The starting design is an antibody Fv modelled against an Actinomycetes protein containing a translation elongation factor EFG/EF2 domain.

Target sequence: MTPLPVPVRDVRVRVRMNACCGPFALVVADFEPPGADGALEVVSAVSERRLPAEFLPALREGLLEGLGEVTAAVLITDGAFHEVDSSELGYRIAGREGGRAALVGAGLLPPREADALRWATWPGRPRPGRKRNRP

Starting design: VH: QVQLVQSGAEVKKPGSSVKVSCKASGYNFIAYYIHWVRQAPGQGLEWMGWIAPSDDTTQYNEKFKGRVTITADKSTSTAYMELSSLRSEDTAVYYCARQTLLTFYWGQGTTVTVSS VL: DIQMTQSPSSLSASVGDRVTITCKASQNGNNVVAWYQQKPGKAPKSLISSTNKLESGVPSRFSGSGSGTDFTLTISSLQPEDFATYFCQQLRPHPSTFGQGTKVEIK

A model of the two together, with the target as the first chain:
């Protein structure tokens, strides 16, 4: 297990698949190196109304997928939930993208790996690989 | 283990400056913000400012505007707080603290006494 | 900036009493709140992180709760060693701010 070496803050993931009826999830998270036990720890500061606790296990599953063998402390600082469109799948996708974003932001993945992130943004995100201008 | 060890107590005259050190060990120094917080005798905790050791970004409490400077030395894993133009009301215990996502972990404190 | 208003400012209680200390944030900003115990001449010691997470080595009689703007530290059965001043802190959103403190005296 590899500890996340540096913080990655303000990772915003807004999952929206299909304009109608697709999964929706919005989370904002800060990532830090793990605590003394070296394990992934996920804590939410978000009210039940904005991010129901029932979705936190799916979000955690996604974070495990995205971070892989990397461990971190993760604080969920904001969220949004739709009574109709939100699902465990949406939050799992959000966790996976957020975890991958943290790896890119911490330098554990090459900057070009950000090109595969569909919904994640954060202040230090490398420029997307679209061919609008020369890099 | 994770430790923040501060420099020793100081007695200063009004108008002078004090520089308190905070030596960090047992964790990745640049991964966490360091805060400075003081506590006058019998009073509550008063936040002074913070530094991000990774890039030296700082923010200061407006109350101390122009009098406080917070710095960090990555090579020695040490943060510093300097307070200038000292007054008797600056007599306090000065703490450094490591901010995690969930809480602060505190140094042992440095007593600064300002008297004529 | 979010201000934390802590109450009461002091209280006296007997060993075995249930003690409740509250902090109210001036705004609901998805607040991250911590609680500290401070004994005379000592640095603050973290008791509760992230509203309700008990720190390692802290007795289970301490608990935290709350959301939005209202946060509570509870000592379920006060012990003589719990004589101390207690502070709440809003860590997030920035800038971080502290409550004024509550001095707990044992009768």
């Amino acid at each position: 297990m590899t500890p996340l070496p540096v913080p990655v803050r303000d990772v915003r993931v807004r999952v929206r698949m299909n304009a109608c009826c697709g999964p929706f999830a919005l989370v904002v998270a800060d990532f830090e190196p793990p605590g003394a036990d070296g394990a992934l720890e996920v804590v939410s500061a978000v009210s039940e109304r904005r991010l129901p606790a029932e979705f936190l296990p799916a979000l955690r599953e996604g974070l495990l997928e995205g971070l892989g063998e990397v461990t971190a402390a993760v604080l969920i600082t904001d969220g949004a939930f739709h009574e109709v469109d939100s699902s465990e799948l949406g939050y799992r996708i959000a966790g996976r993208e957020g975890g991958r974003a943290a790896l890119v932001g911490a330098g554990l993945l090459p900057p070009r790996e950000a090109d595969a992130l569909r919904w994640a943004t954060w202040p230090g995100r490398p420029r997307p690989g679209r061919k609008r201008n020369r890099p | 283990q994770v430790q923040l060890v501060q420099s020793g107590a100081e007695v200063k005259k009004p108008g002078s400056s004090v520089k308190v050190s905070c030596k960090a060990s047992g964790y990745n120094f640049i991964a966490y913000y360091i805060h400075w917080v003081r506590q006058a005798p019998g009073q509550g905790l008063e936040w002074m400012g913070w530094i991000a050791p990774s890039d030296d970004t700082t923010q200061y409490n407006e109350k101390f505007k122009g009098r406080v400077t917070i710095t960090a030395d990555k090579s020695t894993s040490t943060a510093y707080m300097e307070l200038s133009s000292l007054r008797s009301e600056d007599t306090a215990v000065y703490y450094c603290a490591r901010q995690t996502l969930l809480t602060f972990y505190w140094g042992q404190g440095t007593t600064v006494t300002v008297s004529s | 900036d979010i201000q934390m208003t802590q109450s009461p400012s002091s209280l006296s209680a007997s060993v075995g009493d249930r003690v409740t200390i509250t902090c109210k944030a001036s705004q609901n900003g998805n607040n991250v709140v911590a609680w500290y115990q401070q004994k005379p001449g000592k640095a603050p010691k973290s008791l509760i992180s992230s509203t309700n997470k008990l720190e390692s080595g802290v007795p289970s009689r301490f608990s935290g709760s709350g959301s939005g703007t209202d946060f509570t530290l509870t000592i379920s059965s006060l012990q003589p060693e719990d004589f101390a001043t207690y502070f709440c802190q809003q860590l997030r959103p920035h800038p971080s701010t502290f409550g004024q403190g509550t001095k707990v005296e044992i009768k």

All structures and binding outcomes here are computed predictions, not measurements. Numbering is sequential along each chain rather than by an antibody scheme.

CDR-H3 lies against the target's strands, where heavy Leu101 packs against Asp30, Glu32, Ala73, Val74 and Leu75, and heavy Leu102 meets Val43. CDR-H1 reaches the target's loops around Pro5, Pro7 and Pro33. Light Arg92 and Lys53 form salt bridges with target Asp30 and Glu41, respectively.

The first mutant is heavy Leu101His + light Asn30Tyr. Besides its packing, Leu101 makes a backbone hydrogen bond to target Glu32, while Asn30 bonds to the backbone of target Thr77. The short version: predicted binding is far worse, and the starting design stays. No reliable pose emerges, and neither mutation can be blamed separately.

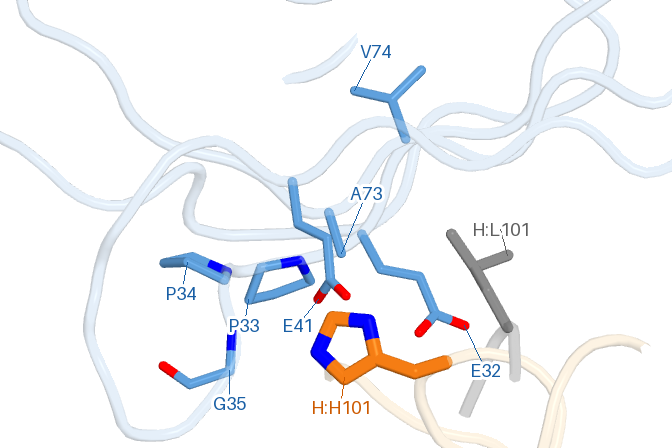
Heavy Leu101His overlaid on the earlier pose, with the old side chain gray, the new one orange, and target residues including Glu32, Ala73 and Val74 blue. Dashes in these pictures mark polar contacts in a single prediction; the description keeps to bonds found in a majority of the models.

Heavy Leu101Glu changes the same strand-packing leucine alone. It is predicted to rank far below the starting design and cannot be placed with confidence. A carboxylate is probably ill suited to a hydrophobic patch bordered by the target's acidic Asp30 and Glu32.

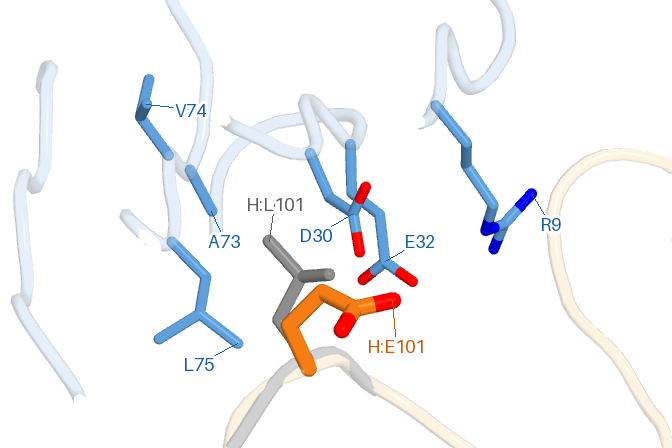
Heavy Leu101Glu overlaid on the earlier pose, near target Asp30, Glu32 and Leu75.

Heavy Tyr33Asn replaces a CDR-H1 ring that rests against target Arg9. Modelled target engagement is greatly improved, making this the best design so far. Asn33 holds no steady contact with the target, so the contacts do not explain the gain.

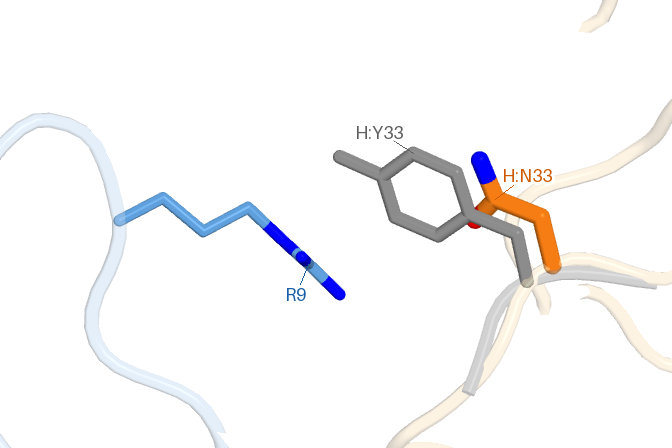
Heavy Tyr33Asn beside target Arg9.

Next door, heavy Tyr32Trp enlarges a ring that lies against target Glu32 and Pro33. In short, much worse binding is expected. The mutant has no dependable pose, perhaps because the indole is too bulky for this site.

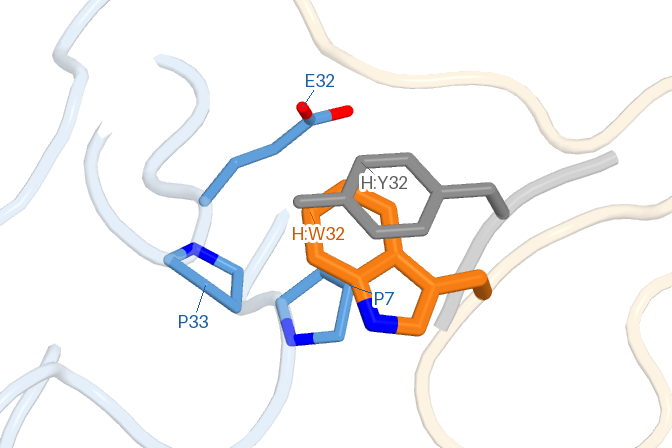
Heavy Tyr32Trp with target Pro7, Glu32 and Pro33.

Heavy Gln99Tyr + Thr100Arg changes two CDR-H3 residues that only graze target Glu32. The prediction puts it far below the best design so far, with no trustworthy pose. Larger side chains may disturb the loop carrying heavy Leu101, though the pair does not show which mutation matters.

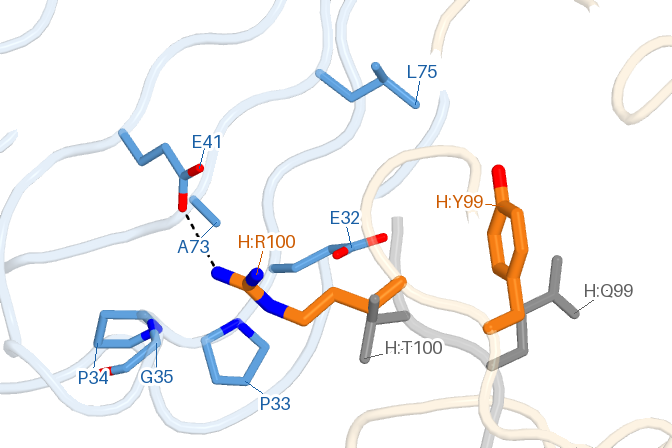
Heavy Gln99Tyr + Thr100Arg near target Glu32, Glu41 and Leu75.

Heavy Tyr32Phe + Leu101Tyr removes the hydroxyl from the ring on target Glu32 and Pro33, and replaces the leucine over target Ala73 to Leu75. Computed engagement drops sharply, and the binding geometry is uncertain. A rigid ring may fit poorly where the branched leucine sits, but either mutation could contribute.

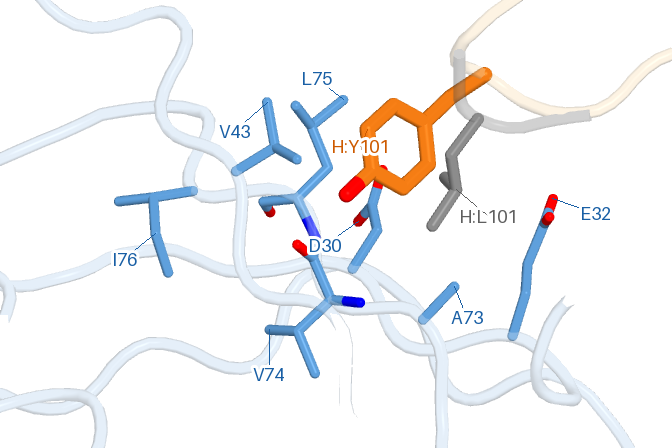
Heavy Leu101Tyr overlaid on the earlier pose, near target Asp30, Glu32 and Leu75.

Heavy Tyr32Leu trades the ring against target Glu32 and Pro33 for an aliphatic side chain. The short version: far worse predicted binding. No convincing pose is found. Together with the tryptophan result, this suggests that the site needs a particular shape, plausibly a six-membered ring against proline, and that hydrophobicity is not enough.

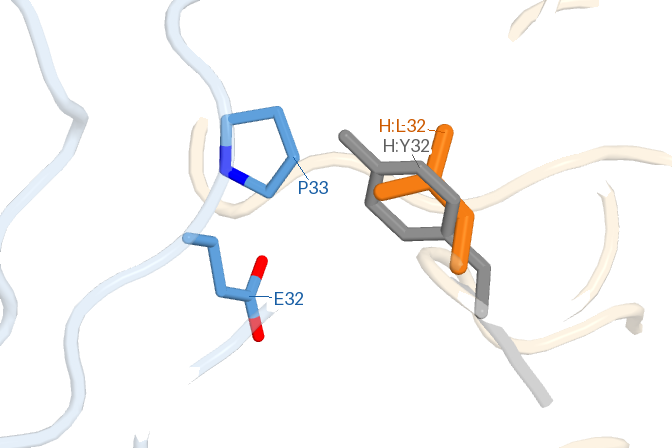
Heavy Tyr32Leu with target Glu32 and Pro33.

Heavy Ala31Gly + light Asn31Lys alters two peripheral residues. The alanine now only brushes target Pro7, Arg9 and Pro33, and the asparagine brushes target Ala45. The mutant is predicted to rank above the best design so far, and both mutations are carried forward.

Gly31 lightly touches target Pro5 to Pro7, Glu32 and Pro33, while Lys31 still just reaches Ala45. Elsewhere, heavy Ile30 gains packing on target Val6, heavy Tyr32 a hydrogen bond to the target Pro34 backbone, and light Arg92 a salt bridge with target Asp10. Light Lys53 loses its packing on target Glu41. The benefit may come from this resettling, which cannot be assigned to either mutation.

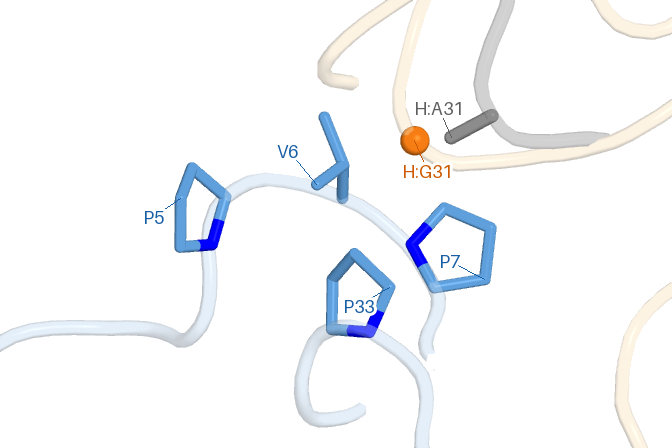
Heavy Ala31Gly with target Pro5, Val6, Pro7 and Pro33.

Heavy Leu101Tyr + light Asn30Ser changes the central leucine and an asparagine that now packs against target Val46 and hydrogen-bonds to Asp78 and the backbones of Ser47 and Thr77. Expected engagement is greatly reduced. Without a reliable pose, crowding by the ring and the shorter reach of serine both remain possible causes.

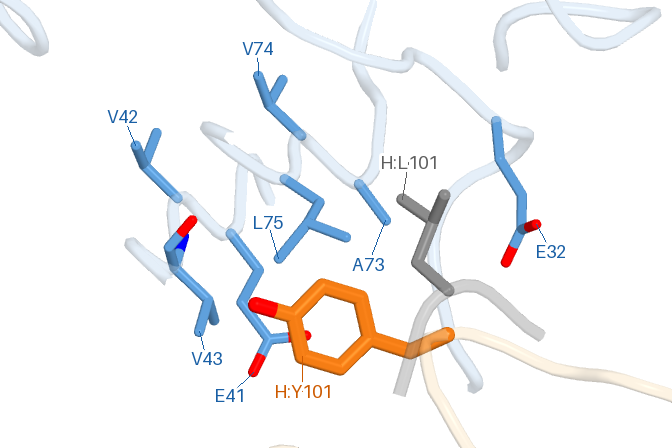
Heavy Leu101Tyr overlaid on the earlier pose, near target Glu41, Val43 and Leu75.

Light Arg92Leu replaces the CDR-L3 arginine that pairs with target Asp10 and Asp30 and leans on Thr77. In brief, modelled binding is far worse. Leu92 packs against target Leu75 and the pose shifts. New contacts form, including a heavy Gly31 backbone bond to target Arg9, but heavy Asn28 and Tyr32 lose their bonds to target Pro5 and Pro33. The salt bridges probably help orient the whole Fv.

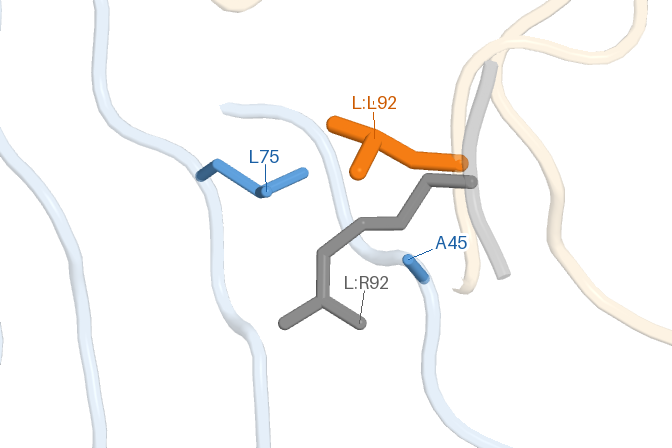
Light Arg92Leu near target Ala45 and Leu75, with the earlier binder overlaid on the new pose.

Heavy Leu101Phe + light Asn30Tyr puts rings in place of the leucine on the target's strands and the asparagine bonded to target Ser47, Thr77 and Asp78. Its computed rank is far below the best design so far, and no clear pose results. Phenylalanine keeps the position hydrophobic, so bulk at one or both sites is a plausible cause.

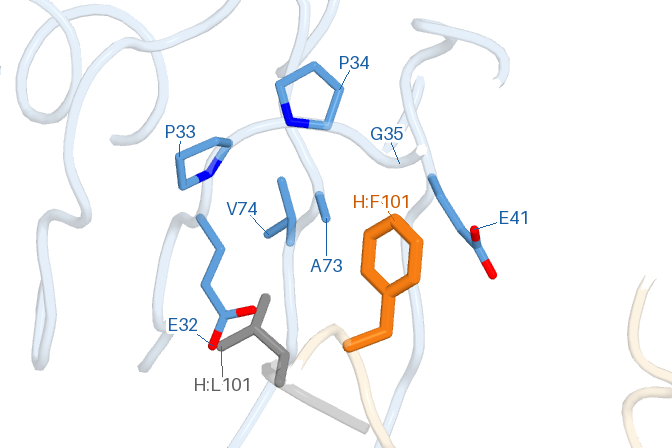
Heavy Leu101Phe near target Glu32, Glu41, Ala73 and Val74.

Heavy Asn28Thr replaces a CDR-H1 amide that hydrogen-bonds to the backbone of target Pro5. Predicted engagement is comparable to the best design so far, which stays unchanged. Thr28 only skims Pro5, suggesting that this bond contributes little.

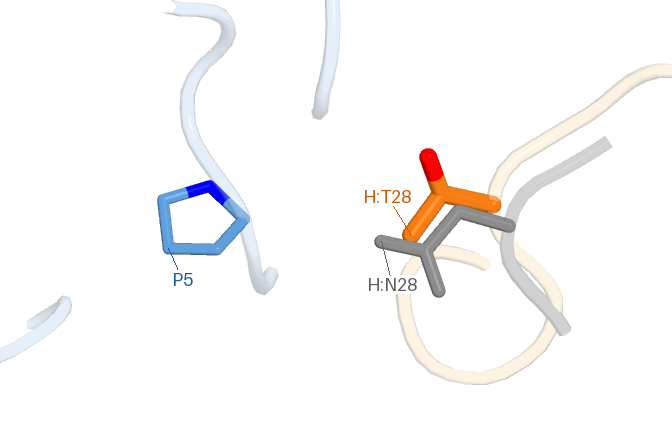
Heavy Asn28Thr beside target Pro5.

Heavy Asn33Ala + Leu102Tyr changes a residue that grazes target Arg9 and one that packs against target Val43. The short version: much worse binding is predicted. The mutant cannot be placed reliably. Tyrosine may crowd the strand surface, though a cost from the alanine cannot be excluded.

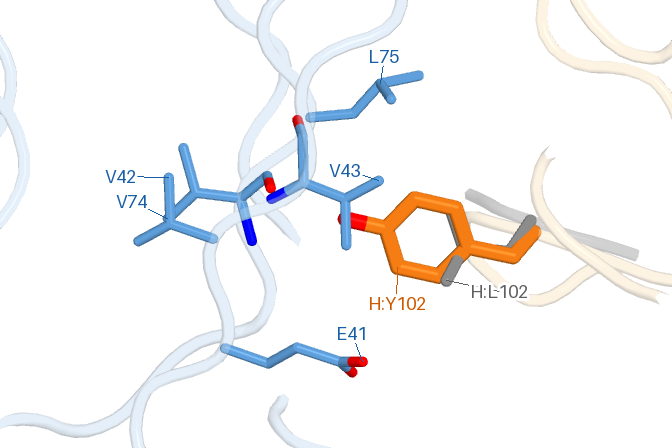
Heavy Leu102Tyr overlaid on the earlier pose, near target Glu41, Val43 and Leu75.

Heavy Asn28Ser + light Arg92Ile replaces the amide bonded to target Pro5 and the arginine paired with target Asp10 and Asp30. It is expected to rank below the best design so far. Ser28 hardly reaches Pro5, and Ile92 keeps the packing on target Thr77 without the salt bridges. Since threonine is tolerated at heavy position 28, the lost charge is the likelier cause.

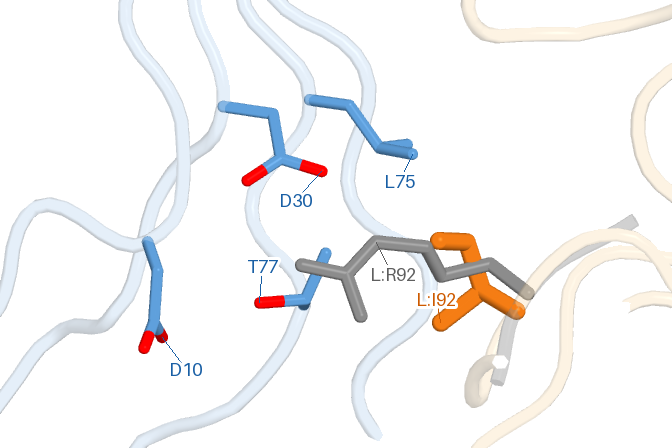
Light Arg92Ile with target Asp10, Asp30, Leu75 and Thr77.

Heavy Ser54Tyr + Thr100Arg enlarges a CDR-H2 residue that brushes target Val6 and a CDR-H3 residue that brushes target Glu32. Modelled engagement improves, and both mutations are kept.

Tyr54 packs against target Val6 and Pro7, and Arg100 forms a salt bridge with target Glu41. Heavy Leu101 trades packing on target Asp30 and Glu32 for Glu41, heavy Leu102 adds target Ala45 and Leu75, and heavy Ile30 leaves target Val6. Both the new nonpolar contact and the charge pair plausibly help. Because Arg100 is accommodated here, the earlier drop with heavy Gln99Tyr + Thr100Arg may reflect Tyr99 or the different background.

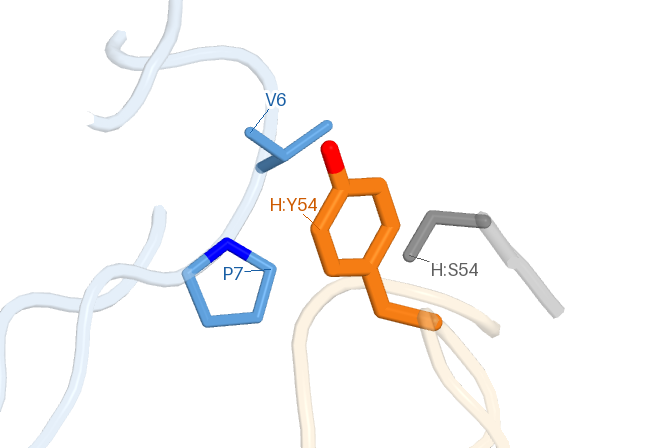
Heavy Ser54Tyr with target Val6 and Pro7.

Heavy Tyr32Phe + Leu102Ile makes two conservative changes. Tyr32 packs against target Glu32 and Pro33 and bonds to the Pro33 and Pro34 backbones, while Leu102 covers target Val43, Ala45 and Leu75. In short, predicted binding is worse, and neither mutation is kept. Phe32 retains the packing but loses the hydrogen bonds, and Ile102 only grazes Ala45 and Leu75, although heavy Leu101 regains packing on target Glu32. The missing hydroxyl, the altered branching or both may be responsible.

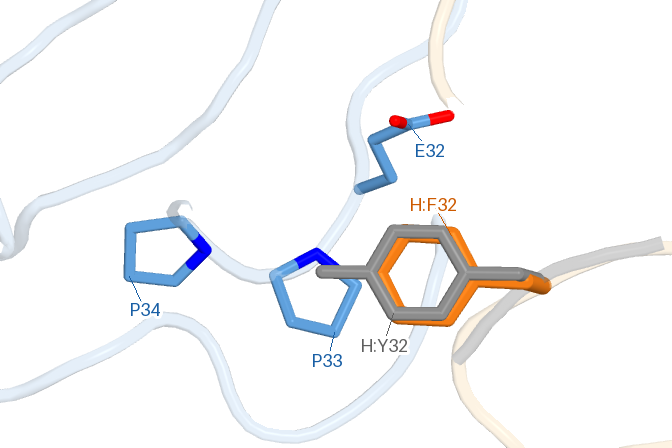
Heavy Tyr32Phe with target Glu32, Pro33 and Pro34.

The best design overall carries heavy Ala31Gly + Tyr33Asn + Ser54Tyr + Thr100Arg and light Asn31Lys. It is predicted to bind far better than the start, with a confidently modelled interface.

Final design: VH: QVQLVQSGAEVKKPGSSVKVSCKASGYNFIGYNIHWVRQAPGQGLEWMGWIAPYDDTTQYNEKFKGRVTITADKSTSTAYMELSSLRSEDTAVYYCARQRLLTFYWGQGTTVTVSS VL: DIQMTQSPSSLSASVGDRVTITCKASQNGNKVVAWYQQKPGKAPKSLISSTNKLESGVPSRFSGSGSGTDFTLTISSLQPEDFATYFCQQLRPHPSTFGQGTKVEIK

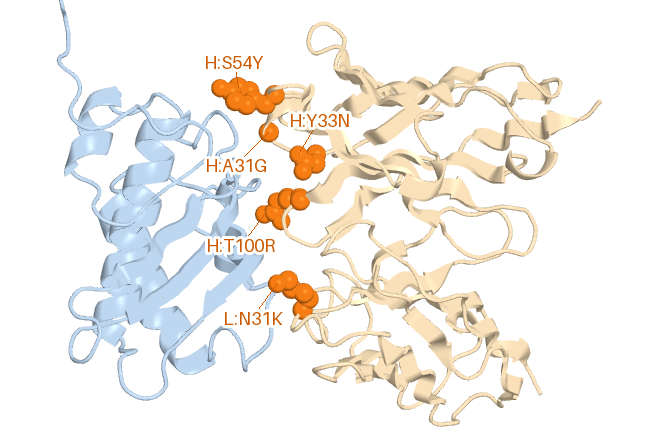
The whole final complex, with the target pale blue, the binder pale orange, and side chains that differ from the start as orange spheres.

Against this target, the predictions favor leucines at heavy 101 and 102, covering the hydrophobic patch of target Val43, Ala45 and Ala73 to Leu75. They favor tyrosine at heavy 32, with its ring on target Pro33 and its hydroxyl available to the nearby backbone, and arginine at light 92, facing target Asp30. Asparagine is much preferred to tyrosine at heavy 33, while heavy 28 accepts threonine.

Heavy Tyr54 on target Val6 and Pro7 and heavy Arg100 opposite target Glu41 are favored as a pair, as are heavy Gly31 and light Lys31. Light Asn30, Val32 and Ser50 complete the modelled interface with hydrogen bonds along target Ser44 to Arg49, though their individual worth is untested.

The predictions argue against an acid at heavy 101, tryptophan or leucine at heavy 32, and an aliphatic residue at light 92. Rings at heavy 99, 101 or 102, isoleucine at heavy 102 and replacements of light Asn30 also look unfavorable, but that evidence comes only from paired mutations.